# A minibinder against glutathione peroxidase from Acetobacteraceae

Target sequence: MTTAYDFTLPGLEAGTINLNDYRGRPLLIVNTASKCGFTPQYEGLQAIWCQFKKAGLVVIGVPSNDFGKQEPGTASEIADFCHRNYGVSFPMAARGSVKGANAIPLFQWLNKECGFLGCPRWNFYKYLINRSGQPAAWFSSLTPPTSPRVRDAIERTLLNG

Starting binder: NDDLYGPFSDEPYSDAERERYIRIILKAARNLLRQRRKNPSDPEIEEQIADLIFVILLVLVRIKAPAESVREVLEIIAEIKAIPN

The two are predicted to dock like this:
């Protein structure tokens, strides 16, 4: 049975993010953009990362230019923006497609598993993966990452397994 | 995976949560209008705007947004749709 841990992402600046290294840990996977009205959600994502990383959560950002062409920069420009403006310290993947037939393998899997309503329709969709590597919840662009509903879902994945 | 926005919670939306979502939705709708005005003939961007409008409408229903707020959002959406291709 395929899990989120079966996927590998190229790292934003260098290297590889092998999700198997996070086996047993919940993941919050987010498609991101630097020139989006929702870009301030990076601040909330960093806060979630800092709050829950010691308990096991891994936040992973995947930059994408699919929605409104809002992530046009180079890898170096994207990395500098995230660090300089929001102090992002969670793993960031290289920019990739997250919708349609050209989506990166992780998002092809997420789109299939989360169904029609859970497919990303804008920047900053959030996909919570439980400790078995299966999707447990998803949240649209309109749900801030620090909302009580997101925190409650994260806490449940940390407690239940 | 049946839940749209938080499958582990069945609590109603508080007034504070509802107000926060409405503020986010209005900002998003105004941003879509600006984007549509800048790119009136791009079918890819048109499809993407329709997708986010769909999400906006689903969230308005789910949070049981007040009629005044729904009306305000729908006026912006009508303006987006009035722009010729």
């Amino acid at each position: 049975m395929t899990t989120a841990y079966d996927f590998t992402l190229p790292g934003l600046e260098a290297g590889t993010i092998n999700l198997n290294d996070y086996r047993g840990r919940p993941l919050l996977i987010v498609n991101t953009a630097s020139k989006c009205g929702f870009t301030p959600q990076y601040e909330g994502l960093q806060a979630i990362w800092c709050q829950f990383k010691k308990a096991g959560l891994v936040v992973i950002g995947v930059p994408s230019n699919d929605f409104g062409k809002q992530e046009p920069g180079t890898a170096s420009e994207i990395a500098d923006f995230c660090h300089r403006n929001y102090g992002v310290s969670f793993p960031m993947a290289a920019r990739g497609s997250v919708k349609g037939a050209n989506a990166i393998p992780l998002f092809q899997w997420l789109n299939k598993e989360c169904g029609f309503l859970g497919c990303p329709r804008w920047n900053f969709y959030k996909y919570l993966i439980n400790r078995s590597g299966q999707p447990a919840a998803w949240f649209s662009s309109l749900t801030p990452p620090t909302s009580p509903r997101v925190r409650d879902a994260i806490e449940r994945t940390l407690l239940n397994g | 995976n049946d839940d749209l926005y938080g499958p582990f919670s069945d609590e109603p939306y508080s007034d504070a949560e509802r107000e926060r979502y409405i503020r986010i939705i209005l900002k998003a709708a105004r941003n879509l209008l600006r984007q549509r005005r800048k790119n009136p003939s791009d079918p890819e961007i048109e499809e993407q705007i329709a997708d986010l409008i769909f999400v906006i409408l689903l969230v308005l229903v789910r949070i049981k947004a007040p009629a005044e707020s729904v009306r305000e959002v729908l006026e912006i959406i009508a303006e987006i749709k009035a722009i010729p291709n």

All structures and binding outcomes described here are computer predictions, not measurements.

## The binder's N-terminal loop

In the F8M mutant, predicted recognition of the target is poorer than in the starting design. Binder F8 lies in the N-terminal loop and packs against A136, on a strand of the target. Methionine is also hydrophobic, but a flexible chain may be a poor substitute for a flat, rigid ring. The mutant cannot be placed on the target with confidence, so that reading is tentative. The starting design remains the template, the best design so far and the basis for the next swap.

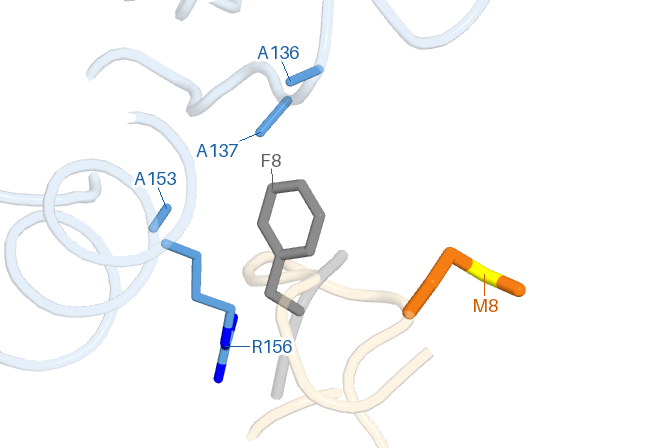
F8M laid onto the earlier design's pose near target A136, A137, A153 and R156, with the old side chain gray, the new one orange and target residues blue. Throughout, dashed lines are the polar contacts of just the one model drawn; only those that persist from model to model count as bonds in the text.

Carrying N1Q, the binder is predicted to bind better than the template. The swap lengthens the amide side chain of the binder's first residue by one carbon. Neither asparagine nor glutamine makes a lasting contact with the target, so the contacts do not explain the gain. Q1 joins the template.

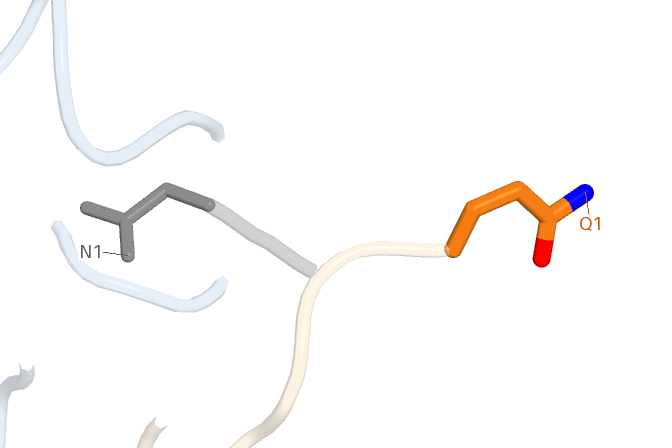
N1Q, with the old binder laid onto the new pose and no target residue near enough to draw.

The expectation is that P12A greatly weakens binding. Binder P12 only grazes target R149, yet with alanine in its place no reliable pose emerges. Proline restricts the backbone, and it may hold this loop in a shape that presents the neighboring E11 and Y13 to the arginine. The template keeps P12.

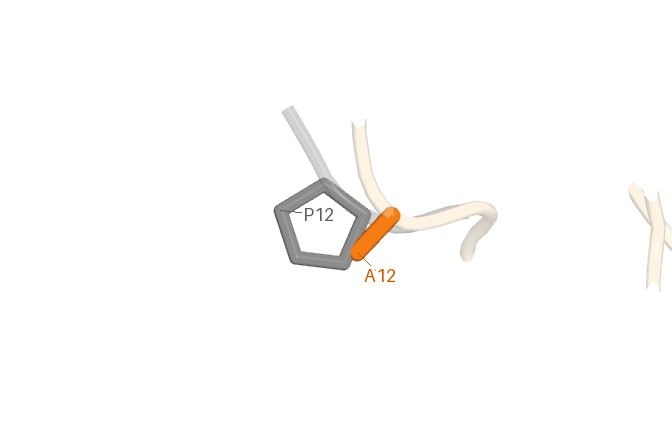
P12A in close-up, with no target residue near enough to draw.

## The helices facing target W122 and L142

Introduced into this binder, L52F is a large improvement for predicted binding. The leucine, on helix 2, packs against target W122 alone. Phenylalanine keeps that contact and also reaches target F38, S141 and L142. Elsewhere, binder I45 comes to rest against target K69, while binder V55 loses its packing on L142. The larger ring probably fills space that leucine leaves open, bridging aromatic and aliphatic side chains on a mostly hydrophobic patch. F52 is carried forward.

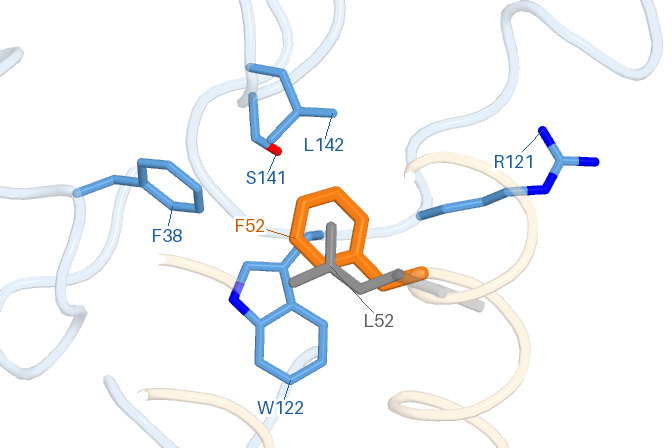
L52F among target F38, R121, W122, S141 and L142.

In the Y21Q mutant, computed recognition is poorer than in the template. Binder Y21, on helix 1, packs against target L142 and forms a hydrogen bond with T143. Glutamine replaces these with a hydrogen bond to the L142 backbone, and binder F52 picks up a contact with target R121. In this template, the new bond seems not to make up for the ring's cover over an exposed leucine. Y21 stays.

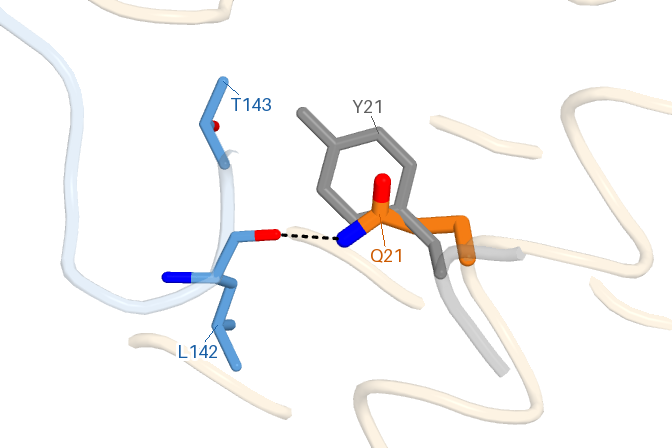
Y21Q beside target L142 and T143.

Carrying N31Y, the binder is expected to bind about as well as the template. The asparagine, on helix 1, merely brushes target G37. Tyrosine packs against target C36, G37, F38 and W122 and forms hydrogen bonds with Q70 and W122. Binder Q35 also bonds to target Q70, and binder F8 meets target W138. The contacts do not show why this broader interface brings no gain, although burying polar groups costs them their bonds to water. The swap is not kept.

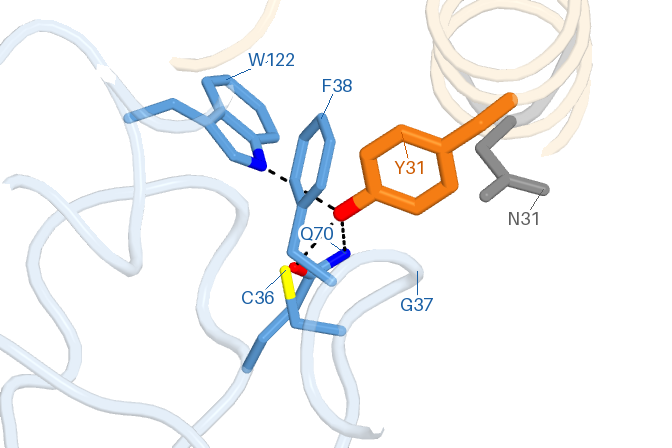
N31Y with target C36, G37, F38, Q70 and W122.

The prediction is that I56T weakens binding severely. Binder I56, one helical turn from F52, makes only glancing contact with target L142, and the threonine mutant has no dependable pose. Threonine keeps the branched shape but is smaller and carries a hydroxyl. It may disturb the binder's own hydrophobic packing, or bring a polar group too close to a nonpolar surface. The template retains I56.

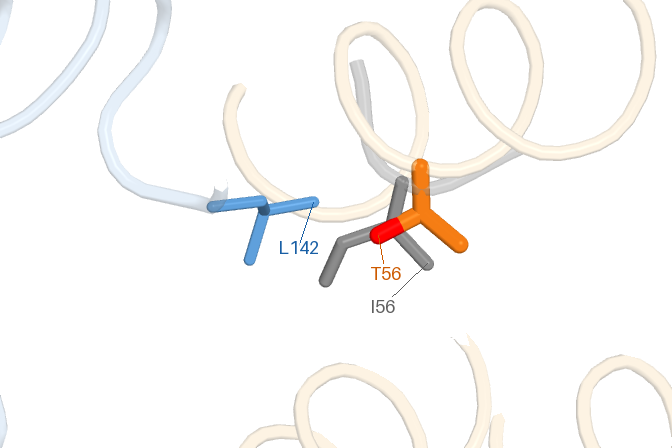
I56T near target L142.

## Around the target's D66–Q70 loop

Introduced into this binder, E44D is roughly neutral for predicted binding. Binder E44, on helix 2, lies just within reach of target K69. Aspartate has the same charge on a shorter arm and makes no persistent target contact. The backbone hydrogen bond from binder E11 to target R149 also disappears. The glutamate's faint contact seems to offer little to lose, and the template is unchanged.

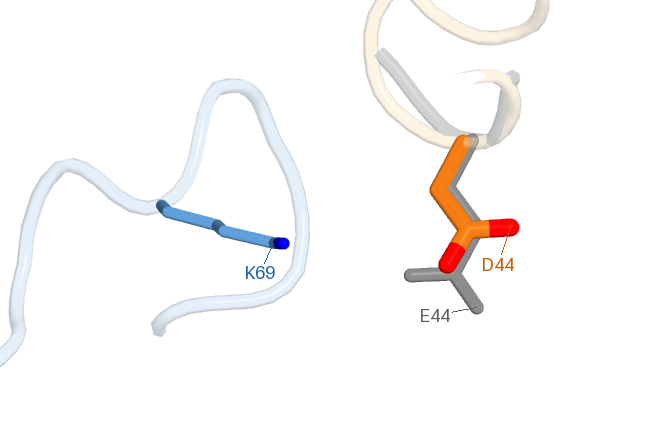
E44D near target K69.

In the Q48D mutant, modelled recognition is about equal to that of the template. Binder Q48, on helix 2, forms hydrogen bonds with the backbone of target D66 and G68 and packs against F67 and W122. Aspartate keeps the packing and the G68 bond, but trades the D66 bond for a salt bridge with target K99. Binder E44 now packs and pairs with target K69, and F54 replaces D51 in packing against target R121. These exchanges appear to balance, and Q48 stays.

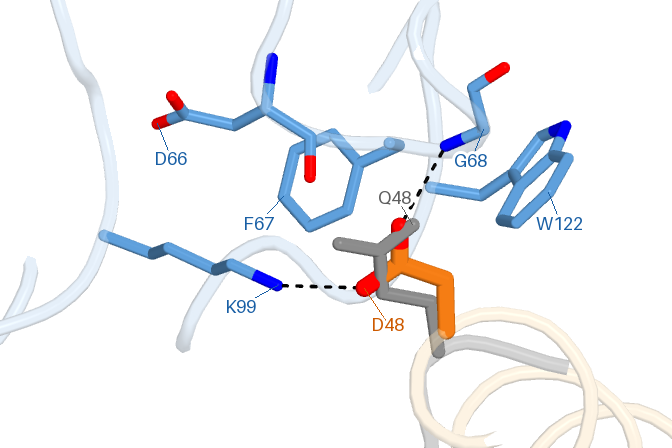
Q48D among target D66, F67, G68, K99 and W122.

Carrying Q35L, the binder is predicted to bind better than the template. The glutamine, on helix 1, only skims target G68 and Q70. Leucine packs against target W122 instead, and binder E44 gains a salt bridge with target K69. That bridge also appears with Q48D, to no net benefit, so the likelier cause is the replacement of an underused amide with a hydrophobic group against the tryptophan ring. L35 joins Q1 and F52 in the template.

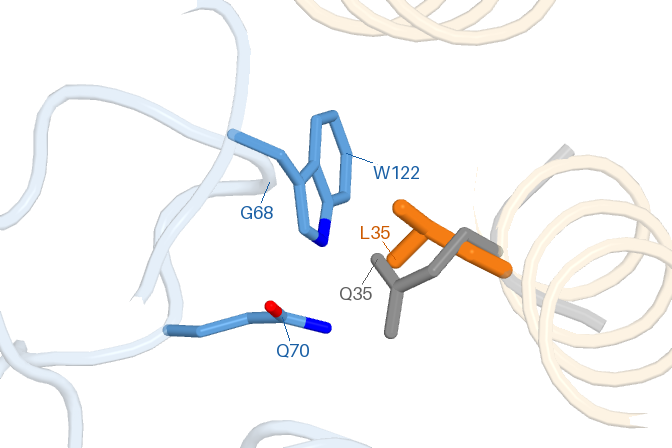
Q35L with target G68, Q70 and W122.

## The surface around target W138 and R149

The expectation is that P7G leaves binding about unchanged. Binder P7, in the N-terminal loop, packs against target W138, whereas glycine has no side chain and hardly reaches it. The salt bridge between binder E44 and target K69 is lost too. Proline often stacks well on tryptophan, but neither this packing nor the ring's stiffness seems essential here, in contrast to the sensitivity at position 12. The template keeps P7.

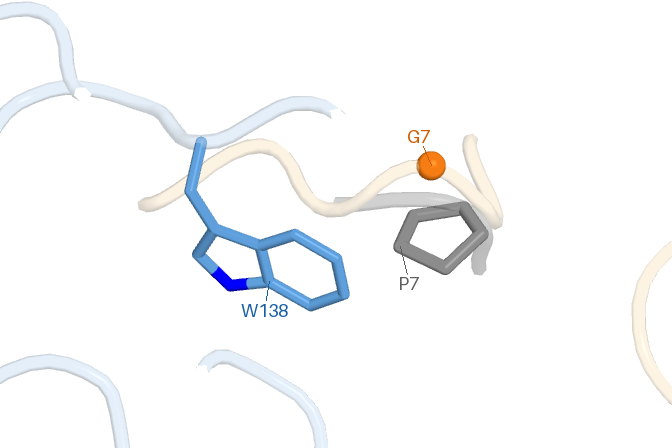
P7G beside target W138.

Introduced into this binder, Q1F makes little difference to predicted binding. In the current template, binder Q1 lightly touches target E113. Phenylalanine finds a hydrophobic partner in target L117, but binder L4 leaves target P135 and A136, and binder Y5 loses its backbone hydrogen bond with target W138. The loop appears to exchange one hold for another, and the swap is set aside.

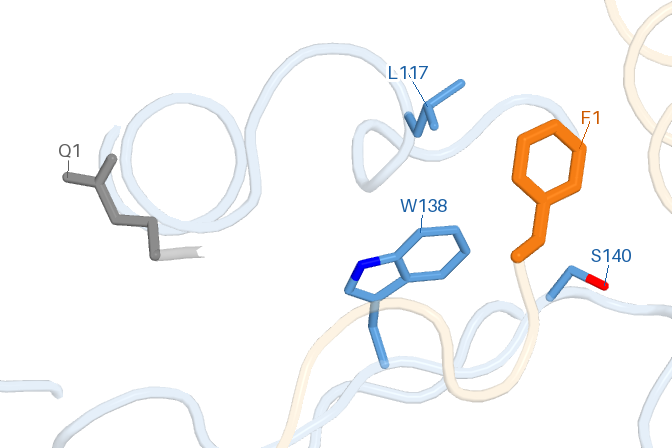
Q1F, with the old binder laid onto the new pose, near target L117, W138 and S140.

In the E17H mutant, predicted recognition is poorer than in the template. Binder E17, on helix 1, forms a salt bridge with target R149, while histidine makes no stable target contact. Binder E11 also loses its backbone hydrogen bond to R149, and binder Y5 no longer bonds to or packs against target R156. A mostly uncharged imidazole cannot complement arginine as a carboxylate does, so the missing charge is the probable cause. E17 stays.

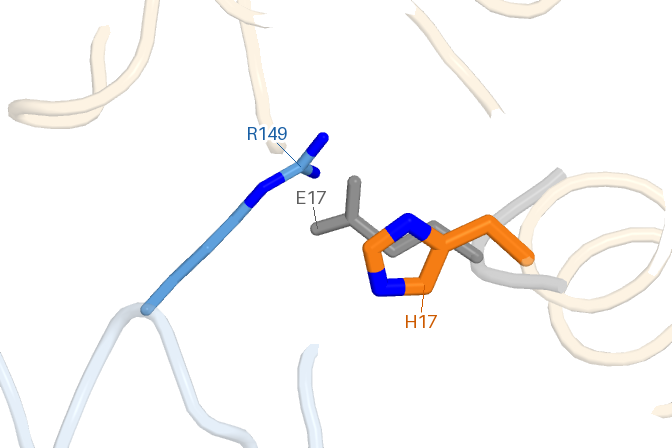
E17H beside target R149.

Carrying Y5F, the binder is computed to bind much like the template. Binder Y5 packs against target A137, F139, A153 and R156, forms a hydrogen bond with R156, and pairs its backbone with that of W138. Phenylalanine lacks the hydroxyl and only brushes A137 and W138, and binder L4 comes away from target P135 and A136. That so much can be lost at no clear cost suggests that this end of the loop contributes less than its contacts imply. The template retains Y5.

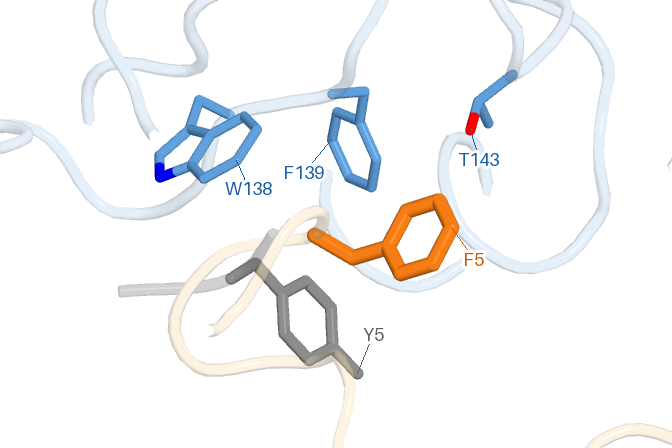
Y5F, with the old binder laid onto the new pose, near target W138, F139 and T143.

The prediction is that S9Q has little effect on binding. In this template, the loop residue S9 makes only marginal contact with target R149. The longer glutamine grazes both F139 and R149 without engaging either, and binder Y5 loses its hydrogen bond to target R156. Either polar side chain seems acceptable at this edge, and the swap is not adopted.

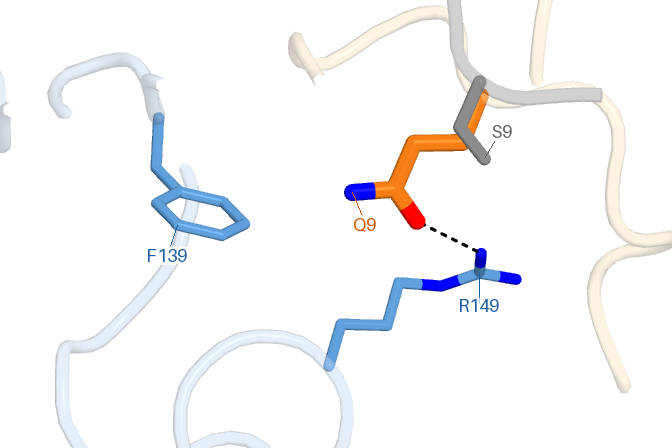
S9Q near target F139 and R149.

## The binding face of helix 1

Introduced into this binder, L32M is close to neutral for modelled binding. Leucine and methionine both pack against target W122, as suits two hydrophobic side chains of similar size. Farther away, binder L4 loses its packing on target P135 and A136, and binder Y5 its hydrogen bond to target R156. Position 32 appears to accept either shape, and L32 stays.

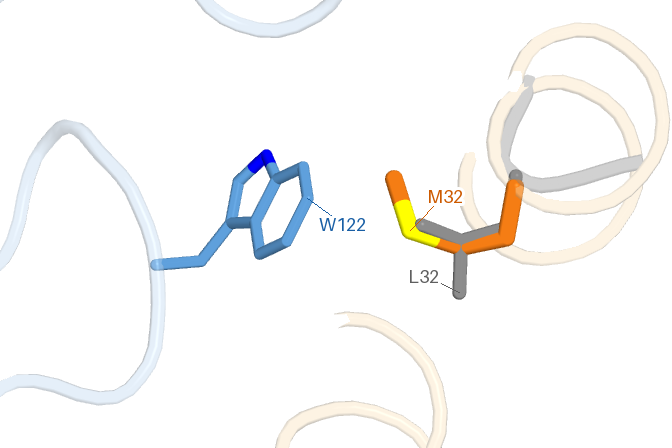
L32M beside target W122.

In the Y21Q mutant, now built on the template containing L35, predicted recognition is about equal to that of the template. As before, glutamine gives up the packing on target L142 and the hydrogen bond to T143 for a bond to the L142 backbone. This time binder F8 gains packing on target W138, and binder R62 approaches the like-charged target R149. The same local exchange was costly earlier, so the tyrosine's value seems to depend on context. Added packing elsewhere may cushion its loss, but the contacts do not settle this. Y21 is retained.

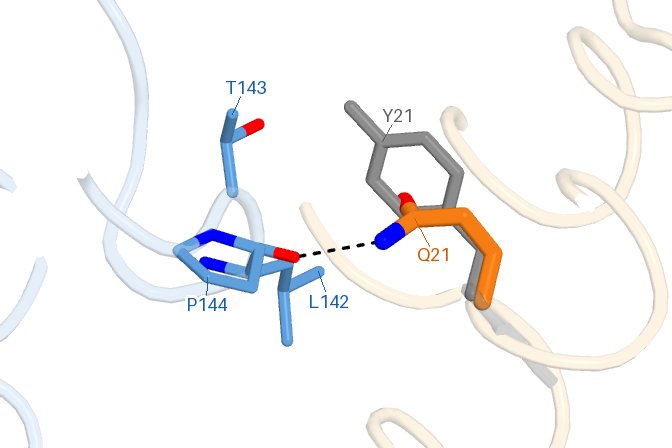
Y21Q with target L142, T143 and P144.

## What the target asks of a binder

The best design overall is N1Q/Q35L/L52F. It is predicted to bind far better than the starting design, and its interface is modelled with confidence.

Final binder: QDDLYGPFSDEPYSDAERERYIRIILKAARNLLRLRRKNPSDPEIEEQIADFIFVILLVLVRIKAPAESVREVLEIIAEIKAIPN

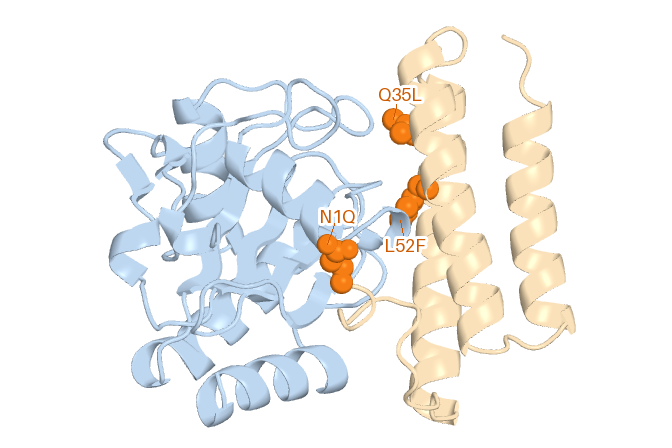
The whole final complex, with the target pale blue, the binder pale orange and the side chains that differ from the start shown as orange spheres.

The predictions favor, above all, hydrophobic cover for the target patch formed by F38, W122 and L142. Phenylalanine at binder position 52 spans it and gives the largest step. Leucine at 35 adds packing on W122, and either leucine or methionine serves at 32. Tyrosine is the safer choice at 21, facing target L142 and T143, although glutamine is tolerated in one template.

Around this patch, the predictions favor an acidic side chain at binder position 17 to pair with target R149. Position 48 accepts glutamine or aspartate against the backbone of the target's D66–Q70 loop, and 44 accepts either acid. Glutamine is preferred to asparagine at position 1, for no evident reason.

The swaps the predictions most disfavor are P12A and I56T, which probably disturb the binder's own shape, while F8M and E17H are also best avoided. Light contact with the target does not make a residue safe to replace, and extra contacts, as with N31Y, do not guarantee better predicted binding.